The starting design was a 126-residue nanobody set against the LigA protein of Streptomyces, or possibly one domain of it. Residues are numbered sequentially along each chain, with no antibody scheme.

Target: MTVSKTPEQQWAATQKRLDGLKPAVARFTICDDLDLRSRLAQAKEDAADAENLLRNLTADDAPNRMLYEQRAETARTALAEAQKAFDAKAVVLRFTAIPRRELEELQAKHPASEQEESEGADFSINTFAPALISAASLDGMPVDYAQHCMDTWSSADARGLWQAAWSIQHAARTDLGKG

Starting nanobody: DVQLVESGGGLVQAGGSLRVSCAASGRIDAGYIVGWFRQAPGKEREFVAAIDLFFRTTYYADSVKGRFTISRDSAKNTVYLQMNSLKPEDTAVYYCAASTIRNVEDFYRPENIEYWGQGTQVTVSS

The two are predicted to dock like this:
């Protein structure tokens, strides 16, 4: 404890910690069972409502506290059950940030056409999006499957897939102290 | 962070046209949905139009469809709302809005919006 490290020893220790940092991971969850999705969404809303009512009780509401507590417990139990059923059916895809240089090189390979630029595009959506989805995939998604998703999935699902892969490229691990 | 500044509001006669602009001071890129809401006196803030900056898809409230057009100039980091065939019912404060939400349906709800502008007044006289 009392032995001071040299600057070179301190940097070596710091470098080892930096090299060991885990990459940021984004999750994209998809489930085609509309009943399970609806049940989970309703259960989340019910639980949030019940907890908010319980949190906001006043002294004038004290005689009813037990009823609100029971409602909140019922909602939490229903949420846990709905979540479990959803998780059993959902498919989770995972994405990570790729090195800055690789991202820049990948984007440069997919420049916007003149027409796309005139419409405000920063890159070719049809070729860059599946390339990035594949390159950032922790599940090993091939680029041709990523293209298939972008071509055949609903707009909302395709947007969600793209946003998971794209947004993680911009997730900073250095936002300490921001309000 | 992102700041949004609207401009271009004013007084116009019914049947006329007006274009409002939303200039962003921060990074607005293909991860965003950007759009417009409006609020008439005594009413709730309501969705008007949005553009998905990745897919270039545009979305409009039924009350403005066919009359309003949303577009983007990425070089100027600006989103426009071209308002044609204006009606007195279009009178409101128009707010620029931006969010990185996954589903456009969530953009229609004001509580899901991450960034708001200060608003610009549009008044349509009869």
């Amino acid at each position: 404890m009392t032995v001071s490290k040299t600057p070179e020893q301190q940097w070596a220790a710091t470098q080892k910690r930096l090299d060991g940092l885990k990459p940021a991971v984004a999750r994209f969850t998809i489930c085609d069972d509309l009943d399970l999705r609806s049940r989970l969404a309703q259960a989340k809303e019910d639980a949030a409502d019940a907890e908010n009512l319980l949190r906001n009780l006043t002294a004038d509401d004290a005689p009813n506290r037990m009823l609100y507590e029971q409602r909140a417990e019922t909602a939490r139990t229903a949420l846990a059950e709905a979540q479990k059923a959803f998780d059993a059916k959902a498919v989770v895809l995972r994405f990570t940030a790729i090195p800055r240089r690789e991202l820049e090189e990948l984007q440069a390979k997919h420049p916007a056409s003149e027409q796309e630029e005139s419409e405000g595009a920063d890159f070719s959506i049809n070729t860059f999006a599946p390339a990035l989805i594949s390159a950032a995939s922790l599940d090993g998604m091939p680029v041709d499957y990523a293209q298939h998703c972008m071509d055949t999935w609903s707009s909302a699902d395709a947007r969600g897939l793209w946003q998971a892969a794209w947004s993680i490229q911009h997730a900073a691990r250095t936002d300490l102290g921001k309000g | 962070d992102v700041q949004l500044v609207e401009s271009g509001g004013g007084l116009v006669q019914a049947g006329g046209s007006l274009r409002v602009s939303c200039a962003a001071s921060g990074r607005i890129d293909a991860g965003y949905i950007v759009g417009w809401f409006r609020q008439a006196p005594g009413k709730e803030r309501e969705f008007v139009a949005a553009i998905d900056l990745f897919f270039r898809t545009t979305y409009y409230a039924d009350s403005v469809k066919g009359r309003f057009t949303i577009s983007r100039d990425s070089a100027k980091n600006t989103v426009y709302l071209q308002m044609n065939s204006l009606k007195p019912e279009d009178t409101a404060v128009y707010y620029c809005a931006a969010s990185t939400i996954r589903n456009v349906e969530d953009f229609y709800r004001p509580e899901n919006i991450e960034y708001w502008g200060q608003g610009t007044q549009v008044t349509v006289s009869s």

The nanobody sat across a helix spanning roughly target residues 155 to 170 and a neighbouring loop, Gly120 to Phe123. In CDR1, Asp29 lay against target Trp166 and Ala30 against target Phe123. In CDR2, Asp52 formed a salt bridge with target Arg159, Phe54 and Phe55 covered a largely nonpolar patch, and Arg56 reached toward the loop. Framework Arg72 paired with target Asp122, while CDR3 met target Gly160 and Gln163.

All structures were computed, and whether a change raised or lowered binding was a prediction that no experiment checked. Each candidate was made from, and compared with, the best design up to that point, called the parent sequence.

## Positions 33 and 102

The first candidate had aspartate in place of Ile33 and tyrosine in place of Arg102, and it was predicted to diminish binding. In the parent sequence, Ile33 of CDR1 grazed target Arg159, and Arg102 of CDR3 rested on target Gly160 and Gln163. The candidate had no reliable pose, and neither change could be blamed alone.

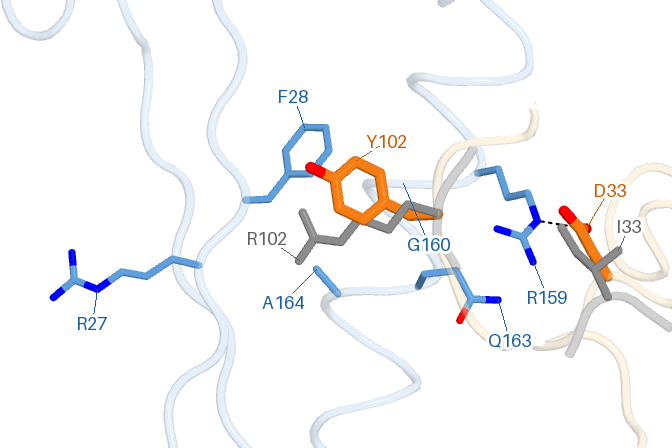
Tyrosine for Arg102 and aspartate for Ile33 near target Arg159, Gly160 and Gln163, with old side chains gray, new ones orange and target residues blue. Dashes in these pictures mark polar contacts in a single prediction; the text follows the consensus of the predictions, so the two can differ.

## Positions 56 and 103

With glycine in place of Arg56 and glutamate in place of Asn103, the modelled interface deteriorated. Arg56 had hydrogen-bonded to the backbone of target Glu119 and Gly120, whereas Asn103 in CDR3 had no lasting contact. Removing the side chain at 56 was a plausible cause, but the changes came together and the resulting pose was uncertain.

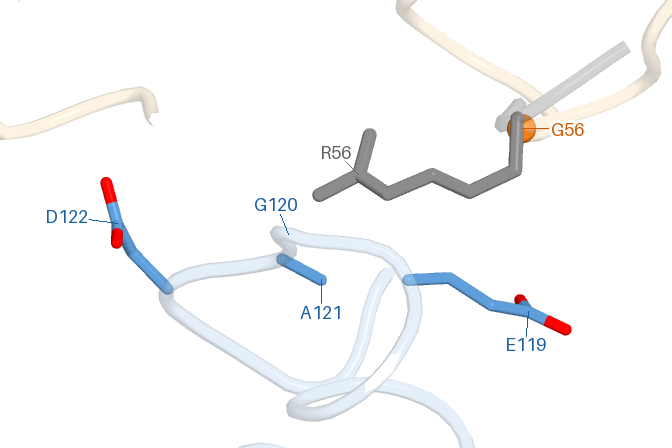
Glycine for Arg56 beside target Glu119, Gly120, Ala121 and Asp122.

## Position 101

Asparagine in place of Ile101 was predicted to be harmful, and the nanobody could no longer be placed with confidence. This CDR3 residue had bonded to target Gln163 through its backbone, which asparagine shares, so the contacts did not explain the result.

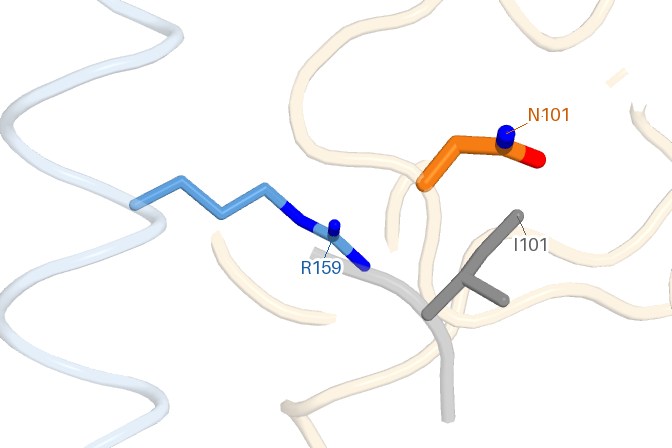
Asparagine for Ile101 near target Arg159.

## Position 58

Lysine in place of Thr58 was predicted to be harmless, scoring about level with the parent sequence, which was retained. Neither side chain at this CDR2 position held a steady contact. Elsewhere, binder Ser74 gained a hydrogen bond to target Asp122, while binder Ile101 lost its bond to target Gln163.

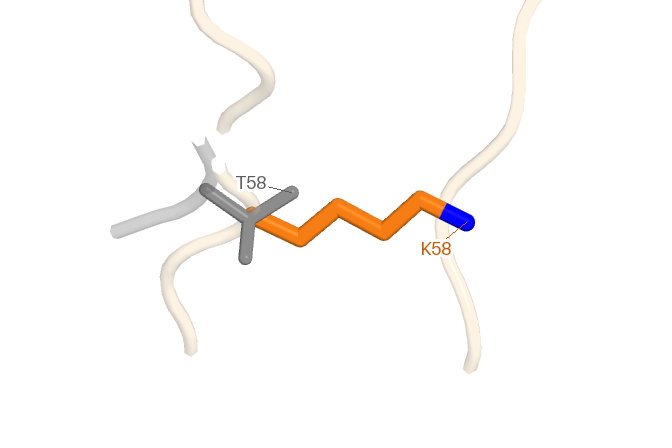
Lysine for Thr58, with no target residue near enough to be drawn.

## Positions 54 and 103

The next candidate combined glutamine in place of Phe54 with aspartate in place of Asn103, and the predicted effect was negative. Phe54 had nestled among target Phe123, Ile125, Ala129, Met150 and Trp162. A long polar side chain may suit that greasy patch poorly, though the new charge at the noncontacting position 103 could also have mattered. No dependable pose emerged to tell them apart.

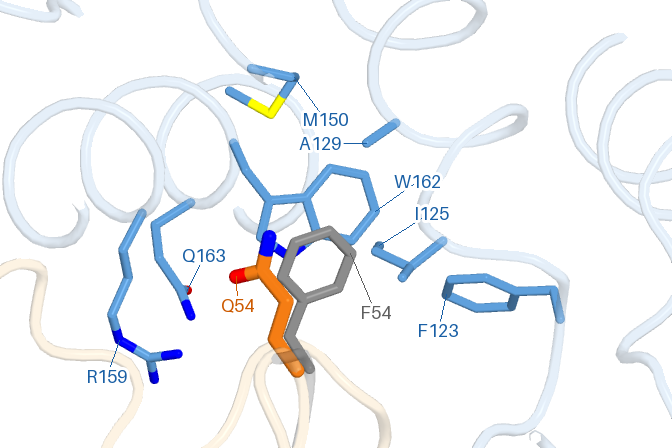
Glutamine for Phe54 among target Phe123, Ile125, Met150 and Trp162.

## Position 29

Asparagine in place of Asp29 was inferior by the score. The aspartate had leaned on target Trp166, and the variant found no settled position. Because the two side chains are nearly the same shape, the negative charge or the hydrogen-bonding pattern probably mattered.

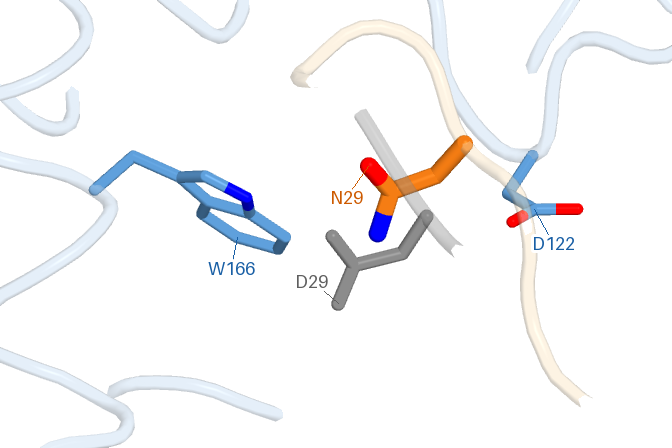
Asparagine for Asp29 near target Asp122 and Trp166.

## Position 102

Methionine in place of Arg102 was predicted to diminish binding. It offered a long, flexible chain like the one that had lain on target Gly160 and Gln163, yet the pose became unreliable. With tyrosine also part of an unfavourable candidate, this hinted that the position preferred a flexible chain with a polar tip.

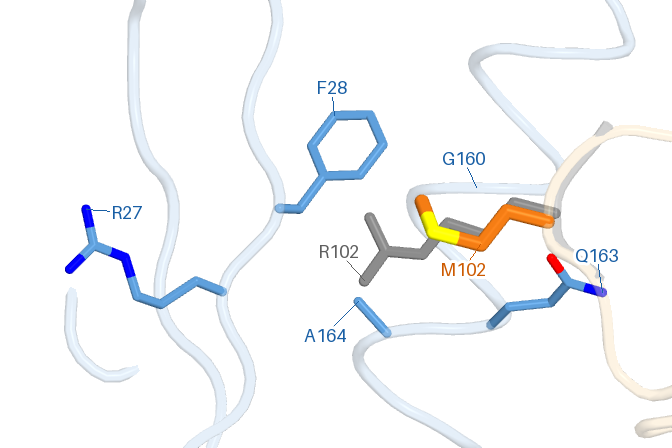
Methionine for Arg102, laid onto the parent's pose, near target Phe28, Gly160 and Gln163.

## Position 56

With leucine in place of Arg56, the modelled interface improved greatly, and this candidate became the parent sequence. The arginine's hydrogen bonds to the target backbone were gone, but leucine fitted against target Glu119, Gly120, Ala121 and Ile125. Binder Ala30 also gained contact with target Trp162, while binder Ile101 lost its bond to target Gln163. A compact hydrophobic group apparently served this spot better than a long charged one, which is costly to hold still and strip of water.

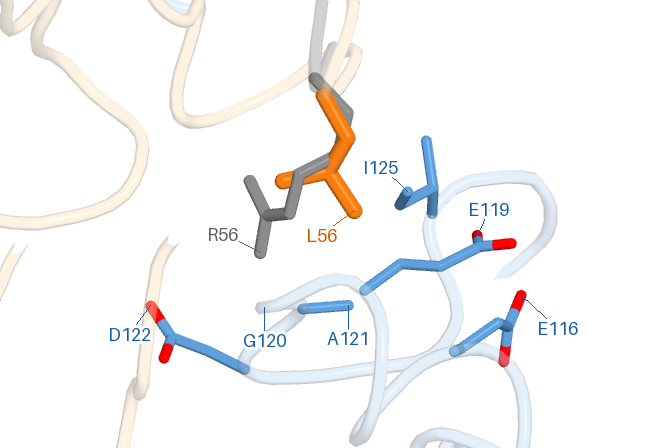
Leucine for Arg56 beside target Glu119, Gly120, Ala121 and Ile125.

## Positions 29 and 55

Tryptophan in place of Asp29, together with tyrosine in place of Phe55, was predicted to be very harmful. In the new parent sequence, Asp29 hydrogen-bonded to target Trp166, and Phe55 lay along target Arg159. Both replacements added bulk, and tryptophan also removed the carboxylate. Either could account for the lack of a credible pose.

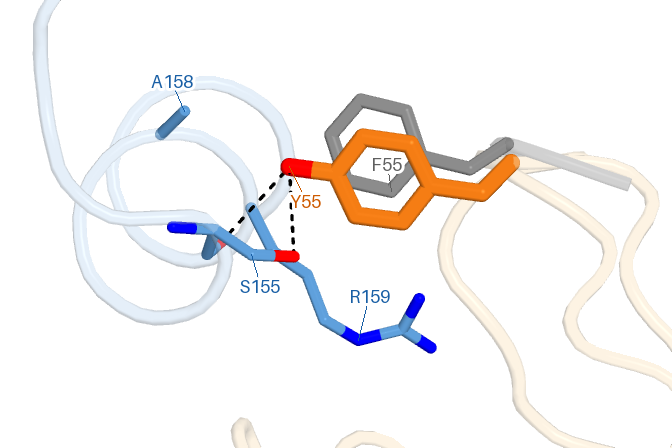
Tyrosine for Phe55 near target Ser155, Ala158 and Arg159.

## Position 29

Asparagine in place of Asp29, now alongside Leu56, had a strongly negative predicted effect. Once more the nanobody had no well-defined placement. A tryptophan ring donates a hydrogen bond from its NH, and a carboxylate accepts more strongly than an amide, which may explain why aspartate suited target Trp166.

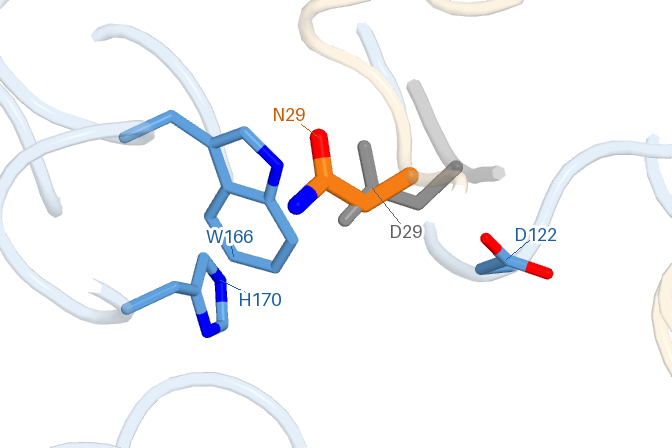
Asparagine for Asp29 near target Asp122, Trp166 and His170.

## Position 30

A candidate with serine in place of Ala30 was far inferior by the score. The alanine had tucked against target Phe123 and Trp162, with its backbone hydrogen-bonded to the latter. Serine gave no trustworthy pose, perhaps because a hydroxyl is expensive to bury beside aromatic rings.

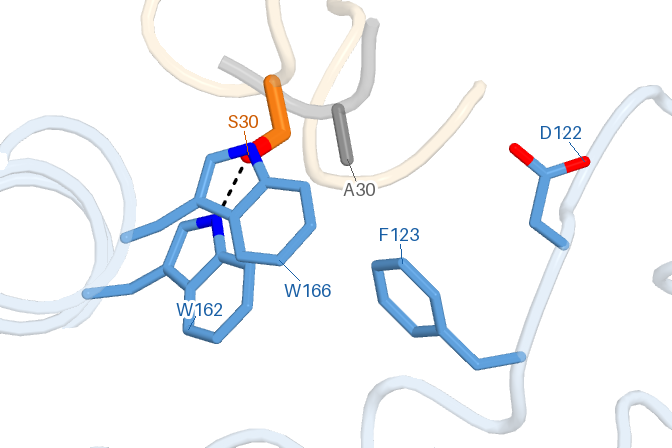
Serine for Ala30 near target Phe123, Trp162 and Trp166.

## Position 56

Serine in place of Leu56 was predicted to diminish binding sharply. Leucine had covered target Glu119 through Ala121 and touched Ile125, whereas the serine variant could not be positioned reliably. Taken with the glycine and arginine designs, this suggested that the site needed some bulk, preferably nonpolar.

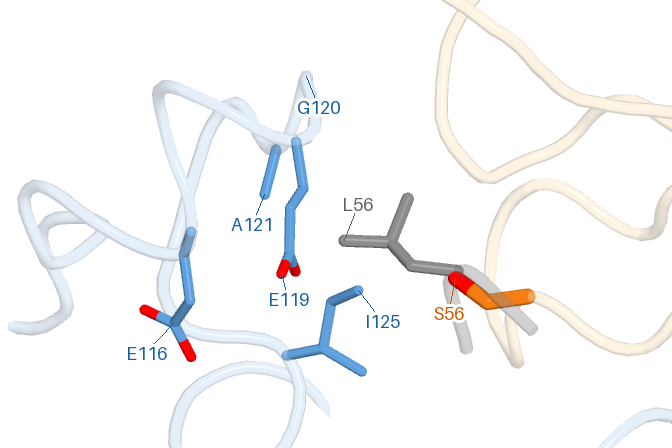
Serine for Leu56 beside target Glu119, Gly120, Ala121 and Ile125.

## Position 54

Threonine in place of Phe54 was predicted to boost binding and was carried forward. Of the ring's broad contacts, the smaller residue kept only target Ile125 and Trp162. Around it, binder Phe55 gained target Ala158, binder Ser74 bonded to the backbone of target Ala121, and the backbone of binder Arg102 bonded to target Arg159. Binder Ala30, Ile33 and Leu56 each gave up some packing.

The smaller side chain may have let the nanobody settle differently. Unlike the glutamine tried earlier, threonine is short and has a methyl group to offer a nonpolar surface.

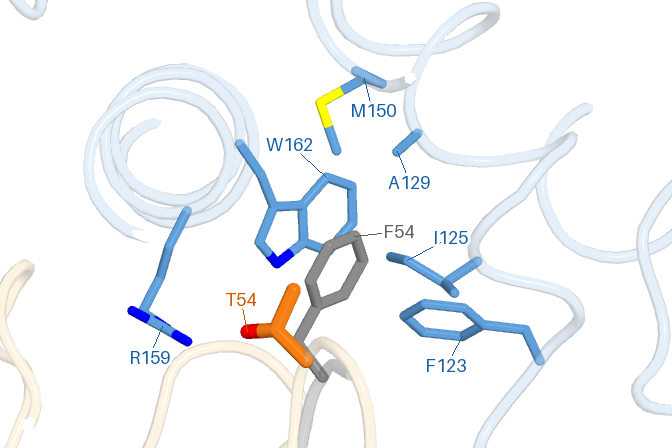
Threonine for Phe54 among target Phe123, Ile125, Met150 and Trp162.

## Position 29

With glutamate in place of Asp29, the modelled interface deteriorated badly and the pose became doubtful. The charge was preserved, so charge alone was not enough. The extra methylene probably carried the carboxylate out of position for the hydrogen bond to target Trp166.

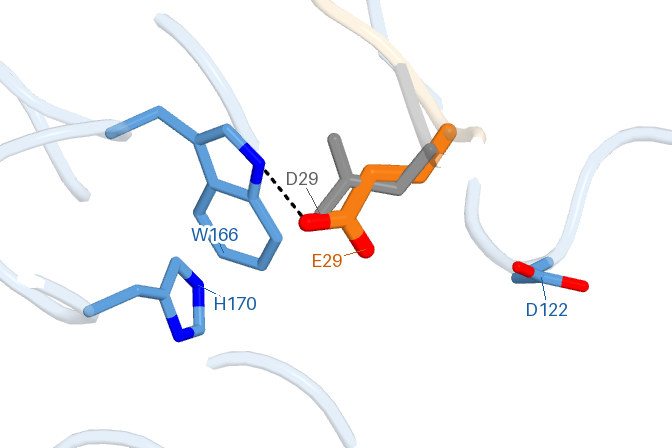
Glutamate for Asp29 near target Asp122, Trp166 and His170.

## Positions 100 and 102

Tyrosine in place of Thr100 and glutamine in place of Arg102 gave a candidate that was superior by the score, and both CDR3 changes entered the parent sequence. Threonine had only brushed target Gln163. Tyrosine lay against Gln163 and Ser167 and hydrogen-bonded to the Gln163 backbone.

Glutamine gave up the arginine's contact with target Phe28, kept those with Gly160 and Arg159, and added packing and a hydrogen bond at target Ala156. Binder Ala30 also regained target Trp162 and bonded through its backbone to Trp166. Both new side chains engaged the helix, so the credit could not be divided.

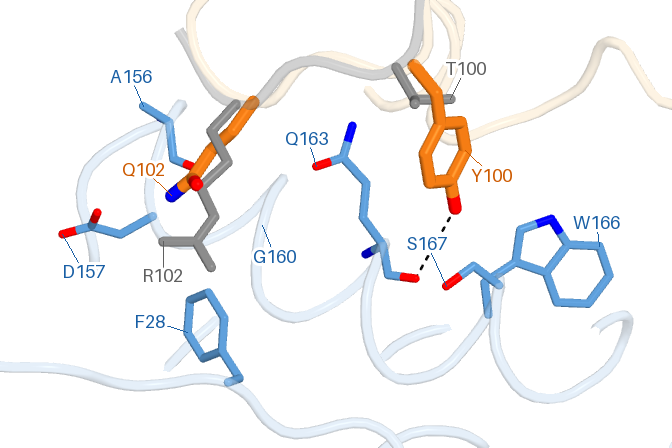
Glutamine for Arg102 and tyrosine for Thr100 along target Ala156, Gly160, Gln163 and Ser167.

## Position 100

Glycine in place of Tyr100 was predicted to be severely harmful. The ring's packing and hydrogen bond vanished, leaving a faint touch on target Gln163, and binder Ala30 lost its backbone bonds to target Asp122 and Trp166. Tyrosine thus appeared to support the wider interface, although glycine may also have loosened CDR3.

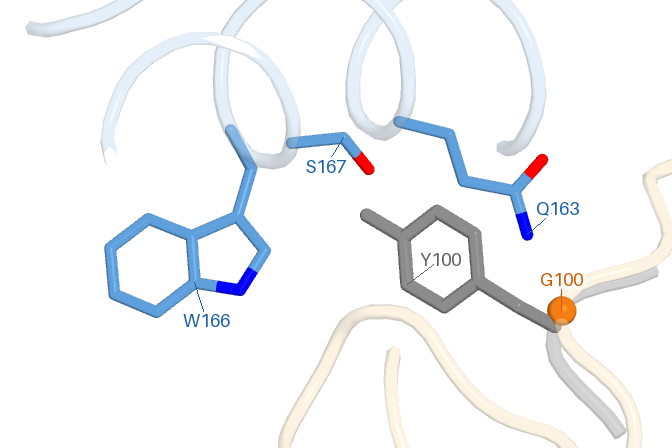
Glycine for Tyr100 near target Gln163, Trp166 and Ser167.

## Position 30

For glutamate in place of Ala30, the predicted effect was heavily negative. Glutamate still touched target Phe123 and kept the backbone bond to Trp162, but it put a negative charge close to target Asp122. Binder Arg72 lost its salt bridge to that aspartate, and binder Arg27 came away from target His170. A new hydrogen bond from binder Thr54 to target Trp162 did not compensate. Repulsion likely compounded the poor fit for polar groups that serine had suggested.

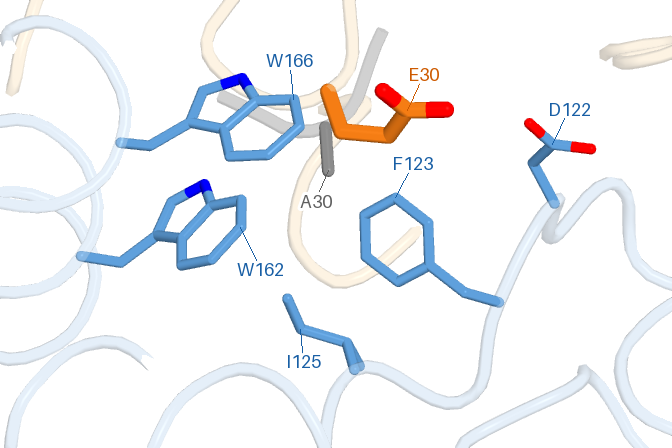
Glutamate for Ala30 near target Asp122, Phe123, Trp162 and Trp166.

## Position 55

Proline in place of Phe55 was far inferior by the score and yielded no convincing pose. The phenyl ring had rested on target Met150, Ala158 and Arg159. Proline could hardly cover that surface, and its constrained backbone may have distorted CDR2.

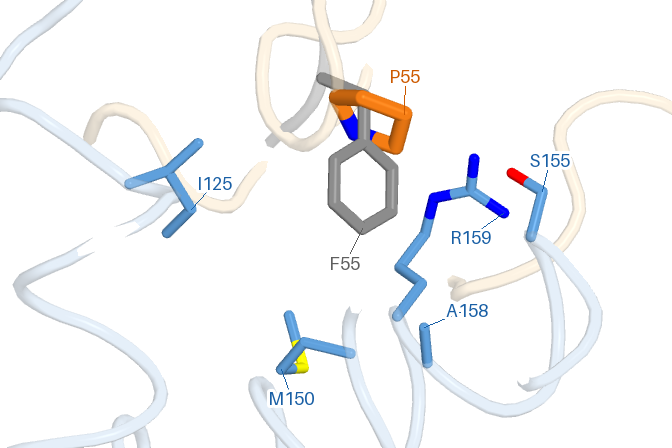
Proline for Phe55, laid onto the parent's pose, near target Met150, Ala158 and Arg159.

## What the predictions favoured

The best design carried Thr54, Leu56, Tyr100 and Gln102. It was far superior to the start by the score, with a confidently modelled interface.

Final nanobody: DVQLVESGGGLVQAGGSLRVSCAASGRIDAGYIVGWFRQAPGKEREFVAAIDLTFLTTYYADSVKGRFTISRDSAKNTVYLQMNSLKPEDTAVYYCAASYIQNVEDFYRPENIEYWGQGTQVTVSS

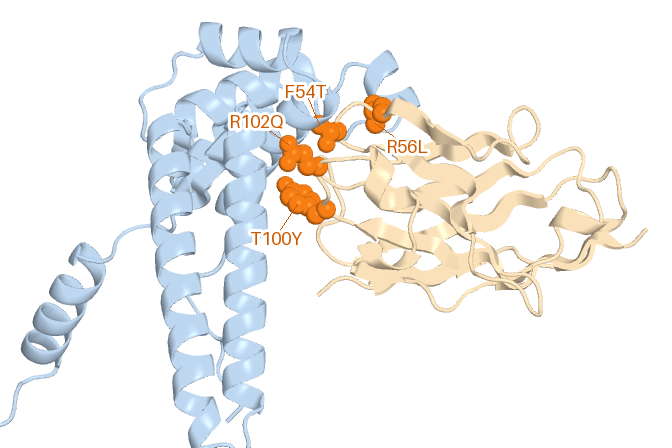
The final complex, with the target pale blue, the nanobody pale orange and side chains that differ from the start as orange spheres.

In CDR1, the predictions favoured aspartate at 29 against target Trp166, and a small nonpolar alanine at 30 beside target Phe123 and Trp162. In CDR2, they favoured compact threonine at 54 by target Ile125, phenylalanine at 55 over target Met150, Ala158 and Arg159, and hydrophobic leucine at 56 against target Glu119 to Ala121. In CDR3, they favoured keeping Ile101, with tyrosine at 100 and glutamine at 102 packing along the target helix and hydrogen-bonding to its backbone. The salt bridges from binder Asp52 to target Arg159 and from binder Arg72 to target Asp122 were present at both start and finish, though neither was tested directly.

The predictions argued against even close substitutes for binder Asp29, polar groups at 30 (including an acid near target Asp122), proline at 55, methionine at 102, and very small residues at 56 or 100. Overall, they favoured side chains sized to their patch of the target, even when that meant fewer contacts for an individual residue.